# Fitting a nanobody to a helical face of an XRE family regulator

The surface covered by this nanobody was a largely helical face of an XRE family transcriptional regulator from Cytophagales. It ran from an acidic patch, through a hydrophobic middle, to a cluster of polar and charged side chains. All structures, and the effect of every mutation, were computed predictions rather than measurements.

Target sequence: MTQQQFMDFFQDVLISVYANIRDLREKQGFADPEEQDYLRGRLVSYEEILELFRMSARDTGINSRELGL

Starting nanobody: EVQLVESGGGLVQPGRSLTLSCAASGFTVELYIMGWYRQAPGKQRELVAAIFAGATRYADSVKGRFTISRDNAKNSIYLQMNSLRPEDTALYYCALNLQNYFSTNDAKWSYWGQGTQVTVSS

Co-folded model of the target and the binder:
């Protein structure tokens, strides 16, 4: 696996992650109250995972902005 | 109604630069995956660059030479093309992807502009 292949893979996954977050936020605009806790939990999970990437980037000396984080 | 209007194409010499613009209306560019595709005569349409949130993706052939960017205030995306080569000659399209799974397959992209021609020739 080349560095270029890894970066393409990482960016493609990150684009999909952001698109899923967008979809969840849109659903919050019309979801029933009983579904809101579920959507909120999913959003928190995405944010926690993104924060792990940001923390690991910082700890290893990687600029998270260069990665799209 | 969704509209995508490309501009900035033209005839340039190899090694020169161009900036393409795509003005969007009917949606907010910040909220969706946006990209540039190109199609040379007799070839399949290929992804050049895509952007969403803080993430970008480039075709291997343009990395280091082209930069995609987004201006949310102008509801526009751009393609800065440096060190242009004859093989960059193509019709360049702005495109919008409504999916939540990113794919470079052009069949997965929902809306397209009419394109702006870039010709790189001596």
């Amino acid at each position: 696996m080349t560095q270029q292949q890894f970066m393409d893979f990482f960016q493609d996954v990150l684009i999909s992650v952001y698109a899923n977050i967008r979809d969840l936020r849109e659903k919050q605009g019309f979801a029933d109250p009983e579904e809101q806790d579920y959507l909120r939990g999913r959003l928190v999970s995405y944010e926690e995972i993104l924060e792990l990437f940001r923390m690991s980037a910082r700890d290893t000396g990687i600029n998270s902005r260069e990665l799209g984080l | 109604e969704v509209q995508l209007v490309e501009s900035g194409g033209g005839l340039v010499q190899p090694g020169r630069s161009l900036t393409l613009s795509c003005a969007a209306s009917g949606f907010t560019v910040e909220l969706y995956i946006m990209g540039w595709y190109r199609q040379a005569p007799g070839k399949q349409r290929e992804l050049v660059a895509a952007i969403f949130a803080g993430a970008t993706r480039y075709a291997d052939s343009v990395k280091g030479r082209f930069t995609i960017s987004r201006d949310n205030a102008k509801n526009s995306i751009y393609l800065q093309m440096n060190s242009l080569r004859p093989e960059d000659t193509a019709l360049y399209y702005c495109a919008l992807n409504l999916q939540n799974y990113f794919s470079t397959n052009d069949a997965k992209w929902s809306y397209w502009g009419q394109g702006t021609q870039v010709t790189v020739s001596s």

At the acidic end, binder Arg57 formed salt bridges with target Asp8 and Asp12. In the middle, binder Ile33, Phe52, Ala53, Ala55 and Phe102 together covered target Leu14, Ile15, Tyr18 and Ala19. At the far end, the binding loops CDR1 and CDR3 met target Arg22 and its neighbours. This design served as the first lead.

## 1. Leu31Trp

Leu31Trp ranked higher than the starting design and became the current lead. Both residues at this CDR1 position made a backbone hydrogen bond to target Arg22, so the contacts did not explain the gain.

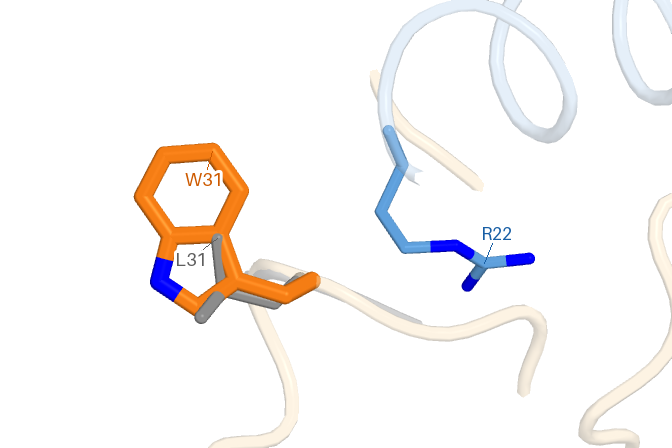
Leu31Trp beside target Arg22, with the old side chain in gray, the new one in orange and the target in blue. Dashes in these pictures mark polar contacts in a single prediction; the text follows the consensus of the predictions, so the two can differ.

## 2. Ile33Phe

Ile33Phe was expected to be a far weaker binder than the current lead. Ile33, in CDR1, had rested against target Ile15, whereas the variant could not be placed reliably. The aromatic ring was probably too bulky there.

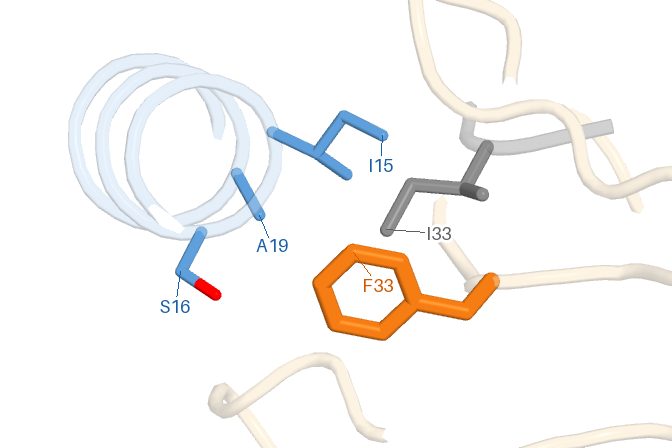
Ile33Phe with target Ile15, Ser16 and Ala19.

## 3. Phe102Tyr

With Phe102Tyr, the design ranked far lower. Phe102, in CDR3, had lain against target Asp12 and Ile15, with a backbone hydrogen bond to Ser16. No convincing complex emerged with tyrosine, whose extra hydroxyl may have been crowded or costly to bury.

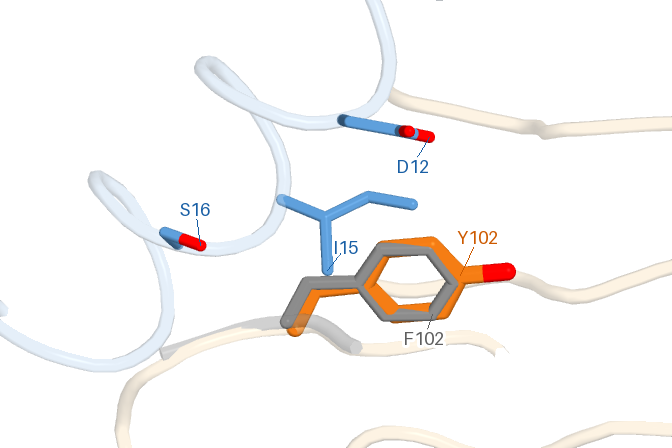
Phe102Tyr with target Asp12, Ile15 and Ser16.

## 4. Asn100Thr+Phe102Lys

Asn100Thr+Phe102Lys fell far below the current lead. Asn100, in CDR3, had touched target Ala19 and hydrogen-bonded to Asn20 and Asp23. Branched threonine may have disturbed that network, or charged lysine may have been a poor partner for target Ile15. The variant's placement was uncertain, and neither mutation could be singled out.

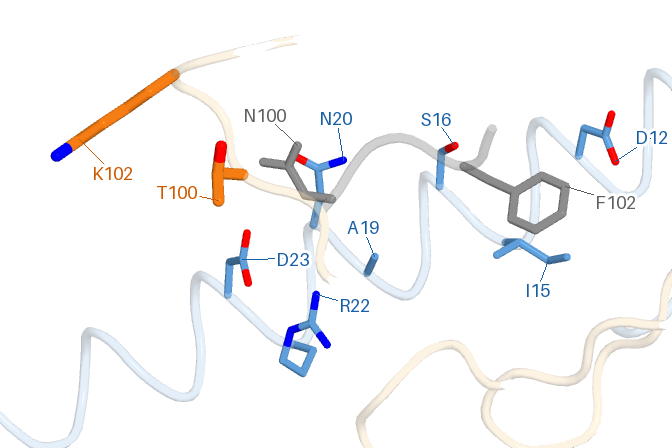
Asn100Thr+Phe102Lys overlaid on the earlier design's pose, near target Ile15, Asn20 and Asp23.

## 5. Ile33Leu+Tyr58Phe

A much weaker binder was expected from Ile33Leu+Tyr58Phe, which was dropped. Ile33 had contacted target Ile15, while Tyr58 in CDR2 only grazed target Asp8. The variant had no dependable binding geometry. Either leucine's shifted branch or the loss of tyrosine's hydroxyl could have been responsible.

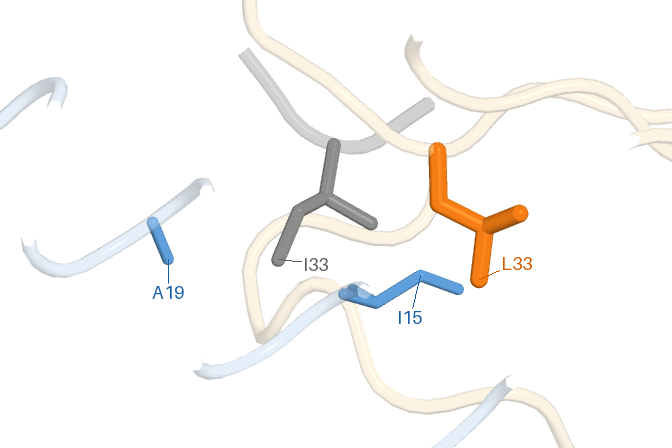
Ile33Leu with target Ile15 and Ala19.

## 6. Asn100His

Asn100His ranked far lower than the current lead and yielded no trustworthy complex. Histidine can form hydrogen bonds, but its ring may not have fitted where the compact amide had met target Ala19, Asn20 and Asp23.

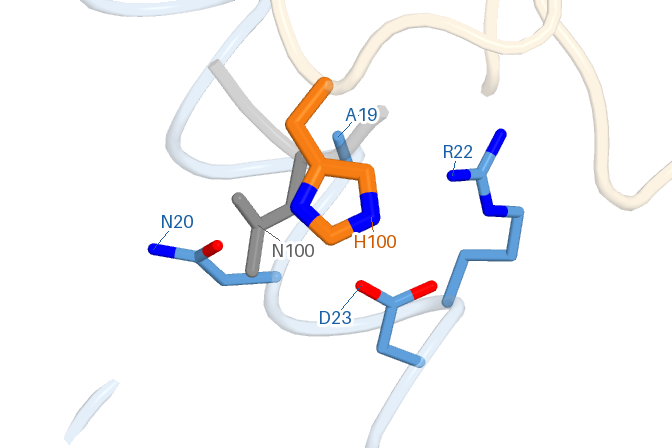
Asn100His with target Ala19, Asn20 and Asp23.

## 7. Ile33Pro+Ala55Leu

Ile33Pro+Ala55Leu ranked much lower and was set aside. Ala55, in CDR2, had nestled among target Leu14, Ile15 and Tyr18, and Ile33 had also touched Ile15. Leucine may have overfilled the former site, or proline may have distorted CDR1, but the new contacts were too uncertain to read.

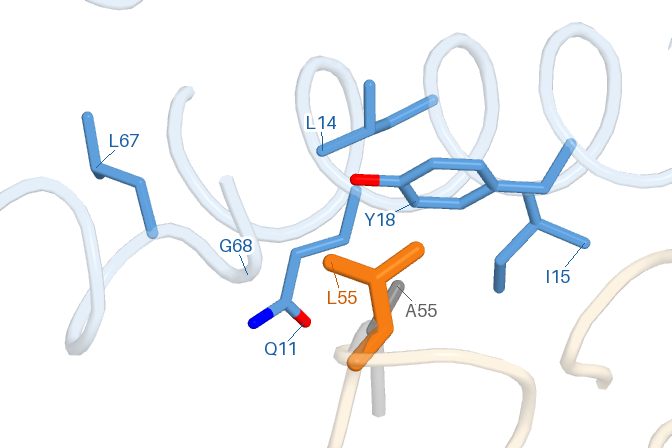
Ala55Leu with target Leu14, Ile15 and Tyr18.

## 8. Arg57Leu+Tyr58Lys

Arg57Leu+Tyr58Lys was expected to be a much weaker binder, with no clear position on the target. Leucine could not reproduce the salt bridges from CDR2 to target Asp8 and Asp12. Their loss was a plausible cause, although replacing the peripheral Tyr58 may also have contributed.

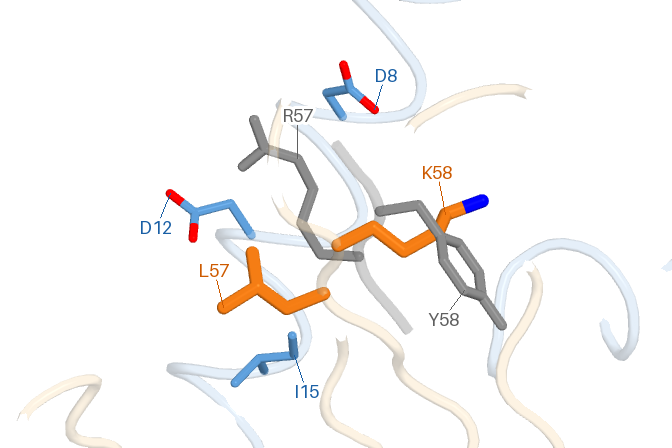
Arg57Leu+Tyr58Lys with target Asp8, Asp12 and Ile15.

## 9. Arg57Lys

Arg57Lys ranked far below the current lead and could not be positioned with confidence. Positive charge alone was apparently insufficient. Arginine's broad guanidinium group can donate hydrogen bonds in several directions, which probably helped it span target Asp8 and Asp12.

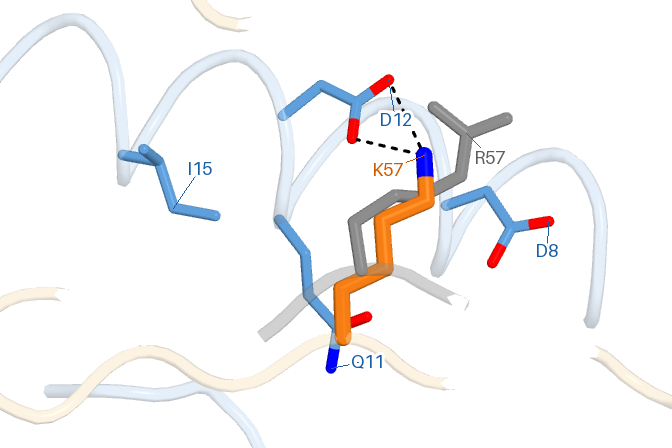
Arg57Lys with target Asp8 and Asp12.

## 10. Phe52Met

Phe52Met was expected to be a stronger binder and was carried forward. In CDR2, phenylalanine had leaned on target Tyr18, Ala19 and Arg22, whereas methionine lay against Ile15 and Tyr18. Binder Ile33 also gained contact with target Ala19, while binder Ala55 lost target Ile15. A flexible hydrophobic chain may have followed this surface better than a rigid ring.

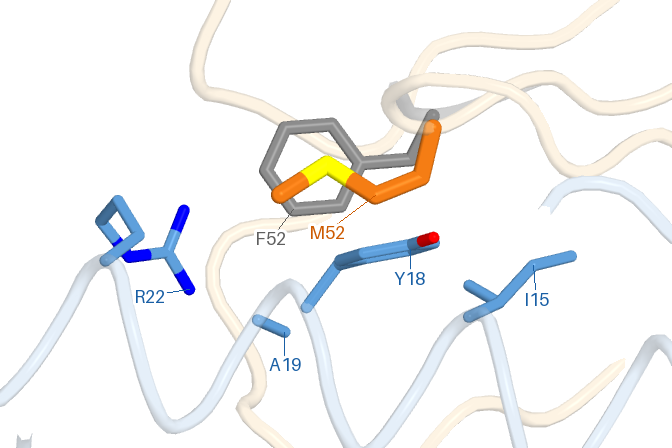
Phe52Met with target Ile15, Tyr18, Ala19 and Arg22.

## 11. Gly54Asn

Gly54Asn left the ranking essentially unchanged, and the current lead stayed. Glycine, in CDR2, had only brushed target Tyr18 and Gly68. Asparagine settled against Gly68, in a target loop, but the added contact brought no evident benefit.

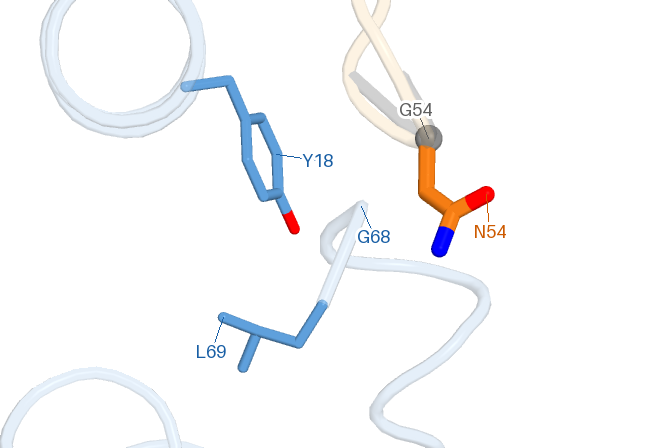
Gly54Asn with target Tyr18, Gly68 and Leu69.

## 12. Ala55Tyr+Phe102Val

Ala55Tyr+Phe102Val ranked far lower, without a credible complex. Tyrosine may have been too large for alanine's place beside target Leu14 and Tyr18, and valine too short to cover target Asp12 and Ile15. The two effects could not be separated.

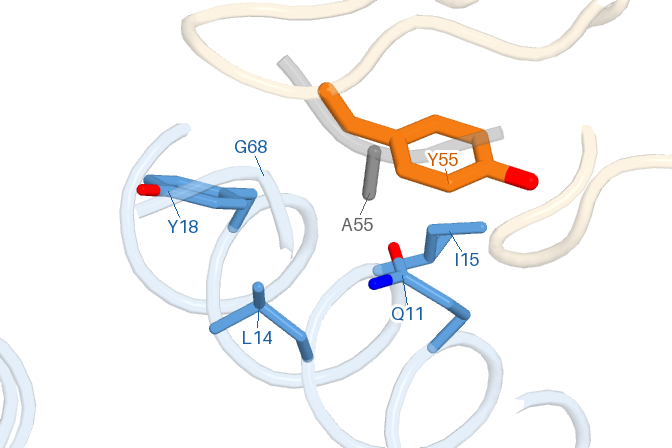
Ala55Tyr with target Leu14, Ile15 and Tyr18.

## 13. Gly54Asn+Gln99Gly

Gly54Asn+Gln99Gly ranked higher, and both mutations entered the current lead. Asn54 again met target Gly68. Gln99, in CDR3, had by now only skimmed target Ala19 and Arg22, and glycine restored a backbone hydrogen bond to Arg22 seen in the starting design. Because Gly54Asn alone had been neutral, the gain probably came from replacing glutamine, possibly in concert with Asn54.

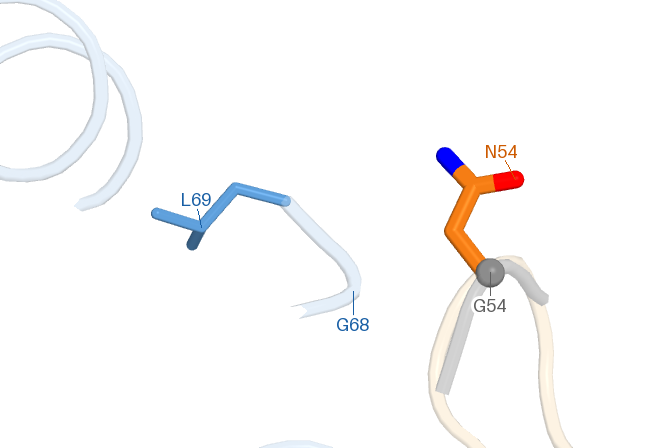
Gly54Asn with target Gly68 and Leu69.

## 14. Asn54Ile

Asn54Ile was expected to be a far weaker binder. Asparagine had sat against target Gly68, but isoleucine left the complex ill-defined. Glycine and asparagine both adopt turn conformations that β-branched isoleucine resists, so loop shape was a possible cause.

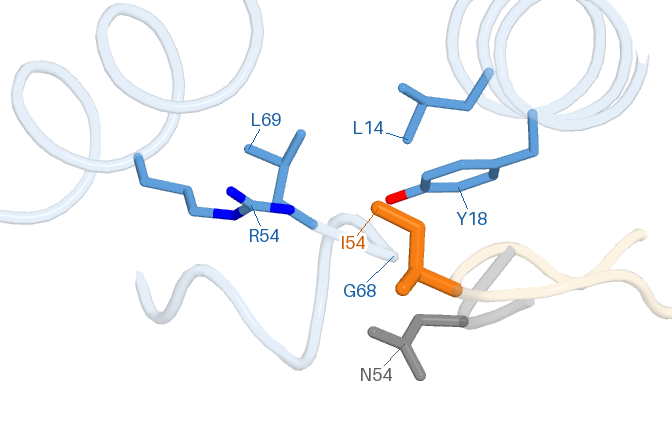
Asn54Ile overlaid on the earlier design's pose, near target Tyr18, Gly68 and Leu69.

## 15. Trp31Leu+Asn100Ser

Trp31Leu+Asn100Ser ranked about level with the current lead and was not adopted. Leucine gave up a contact that Trp31 had acquired with target Arg25. Serine lost the side-chain hydrogen bonds to target Asn20 and Asp23 but still touched Ala19 and Asn20. Both positions kept their backbone hydrogen bonds. The lost contacts therefore seemed dispensable, unless the mutations offset each other.

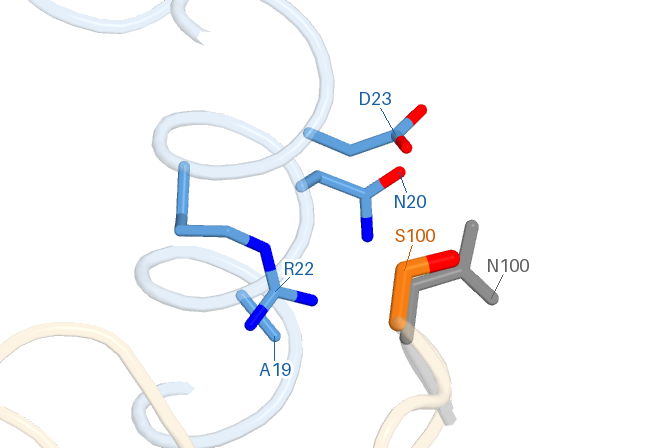
Asn100Ser with target Ala19, Asn20 and Asp23.

## 16. Tyr32Thr+Tyr101Arg

Tyr32Thr+Tyr101Arg made little difference to the ranking and was not kept. In CDR1, threonine lost tyrosine's hydrogen bond to target Glu26 and most of its contact with Arg22. Binder position 101 only grazed target Ser16 with either residue. A new contact between binder Trp31 and target Tyr18 may have compensated.

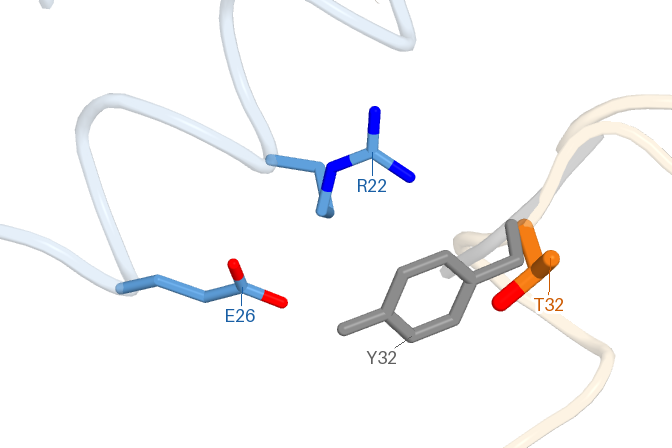
Tyr32Thr with target Arg22 and Glu26.

## 17. Gly99Asn

Gly99Asn ranked about the same, so the current lead stood. Both residues made the backbone hydrogen bond to target Arg22, suggesting that this bond mattered more than glycine's unusual flexibility.

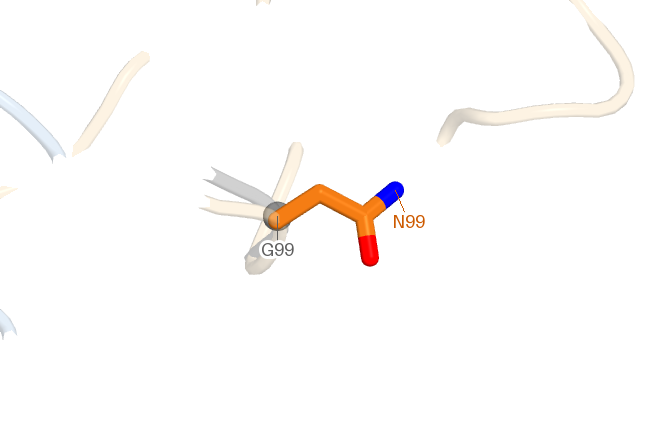
Gly99Asn, with no target residue near enough to be drawn.

## What the target asked of a binder

The best design came from step 13 and carried Leu31Trp+Phe52Met+Gly54Asn+Gln99Gly. It ranked far higher than the start, and its predicted interface was moderately confident.

Final nanobody: EVQLVESGGGLVQPGRSLTLSCAASGFTVEWYIMGWYRQAPGKQRELVAAIMANATRYADSVKGRFTISRDNAKNSIYLQMNSLRPEDTALYYCALNLGNYFSTNDAKWSYWGQGTQVTVSS

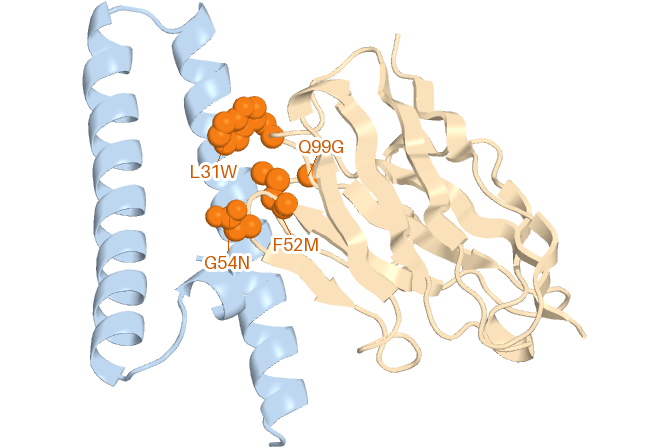
The final complex, with the target in pale blue, the binder in pale orange and the mutated side chains as orange spheres.

At the target's acidic patch, the predictions favored arginine at binder position 57, even over lysine. Across the hydrophobic middle, they favored closely fitted binder residues: branched Ile33, flexible Met52 and aromatic Phe102. A small residue probably suited binder position 55, though larger ones were tried only in pairs, and position 54 accepted glycine or asparagine.

At the polar end, the predictions appeared to favor backbone hydrogen bonds to target Asn20 and Arg22, with glycine or asparagine at binder position 99 and a compact asparagine or serine at 100. Tryptophan at 31 helped initially, but paired changes involving positions 31, 32 and 101 were tolerated.

The changes to avoid were a ring at binder position 33 or 100, a hydroxyl on Phe102, isoleucine at 54 and the loss of Arg57.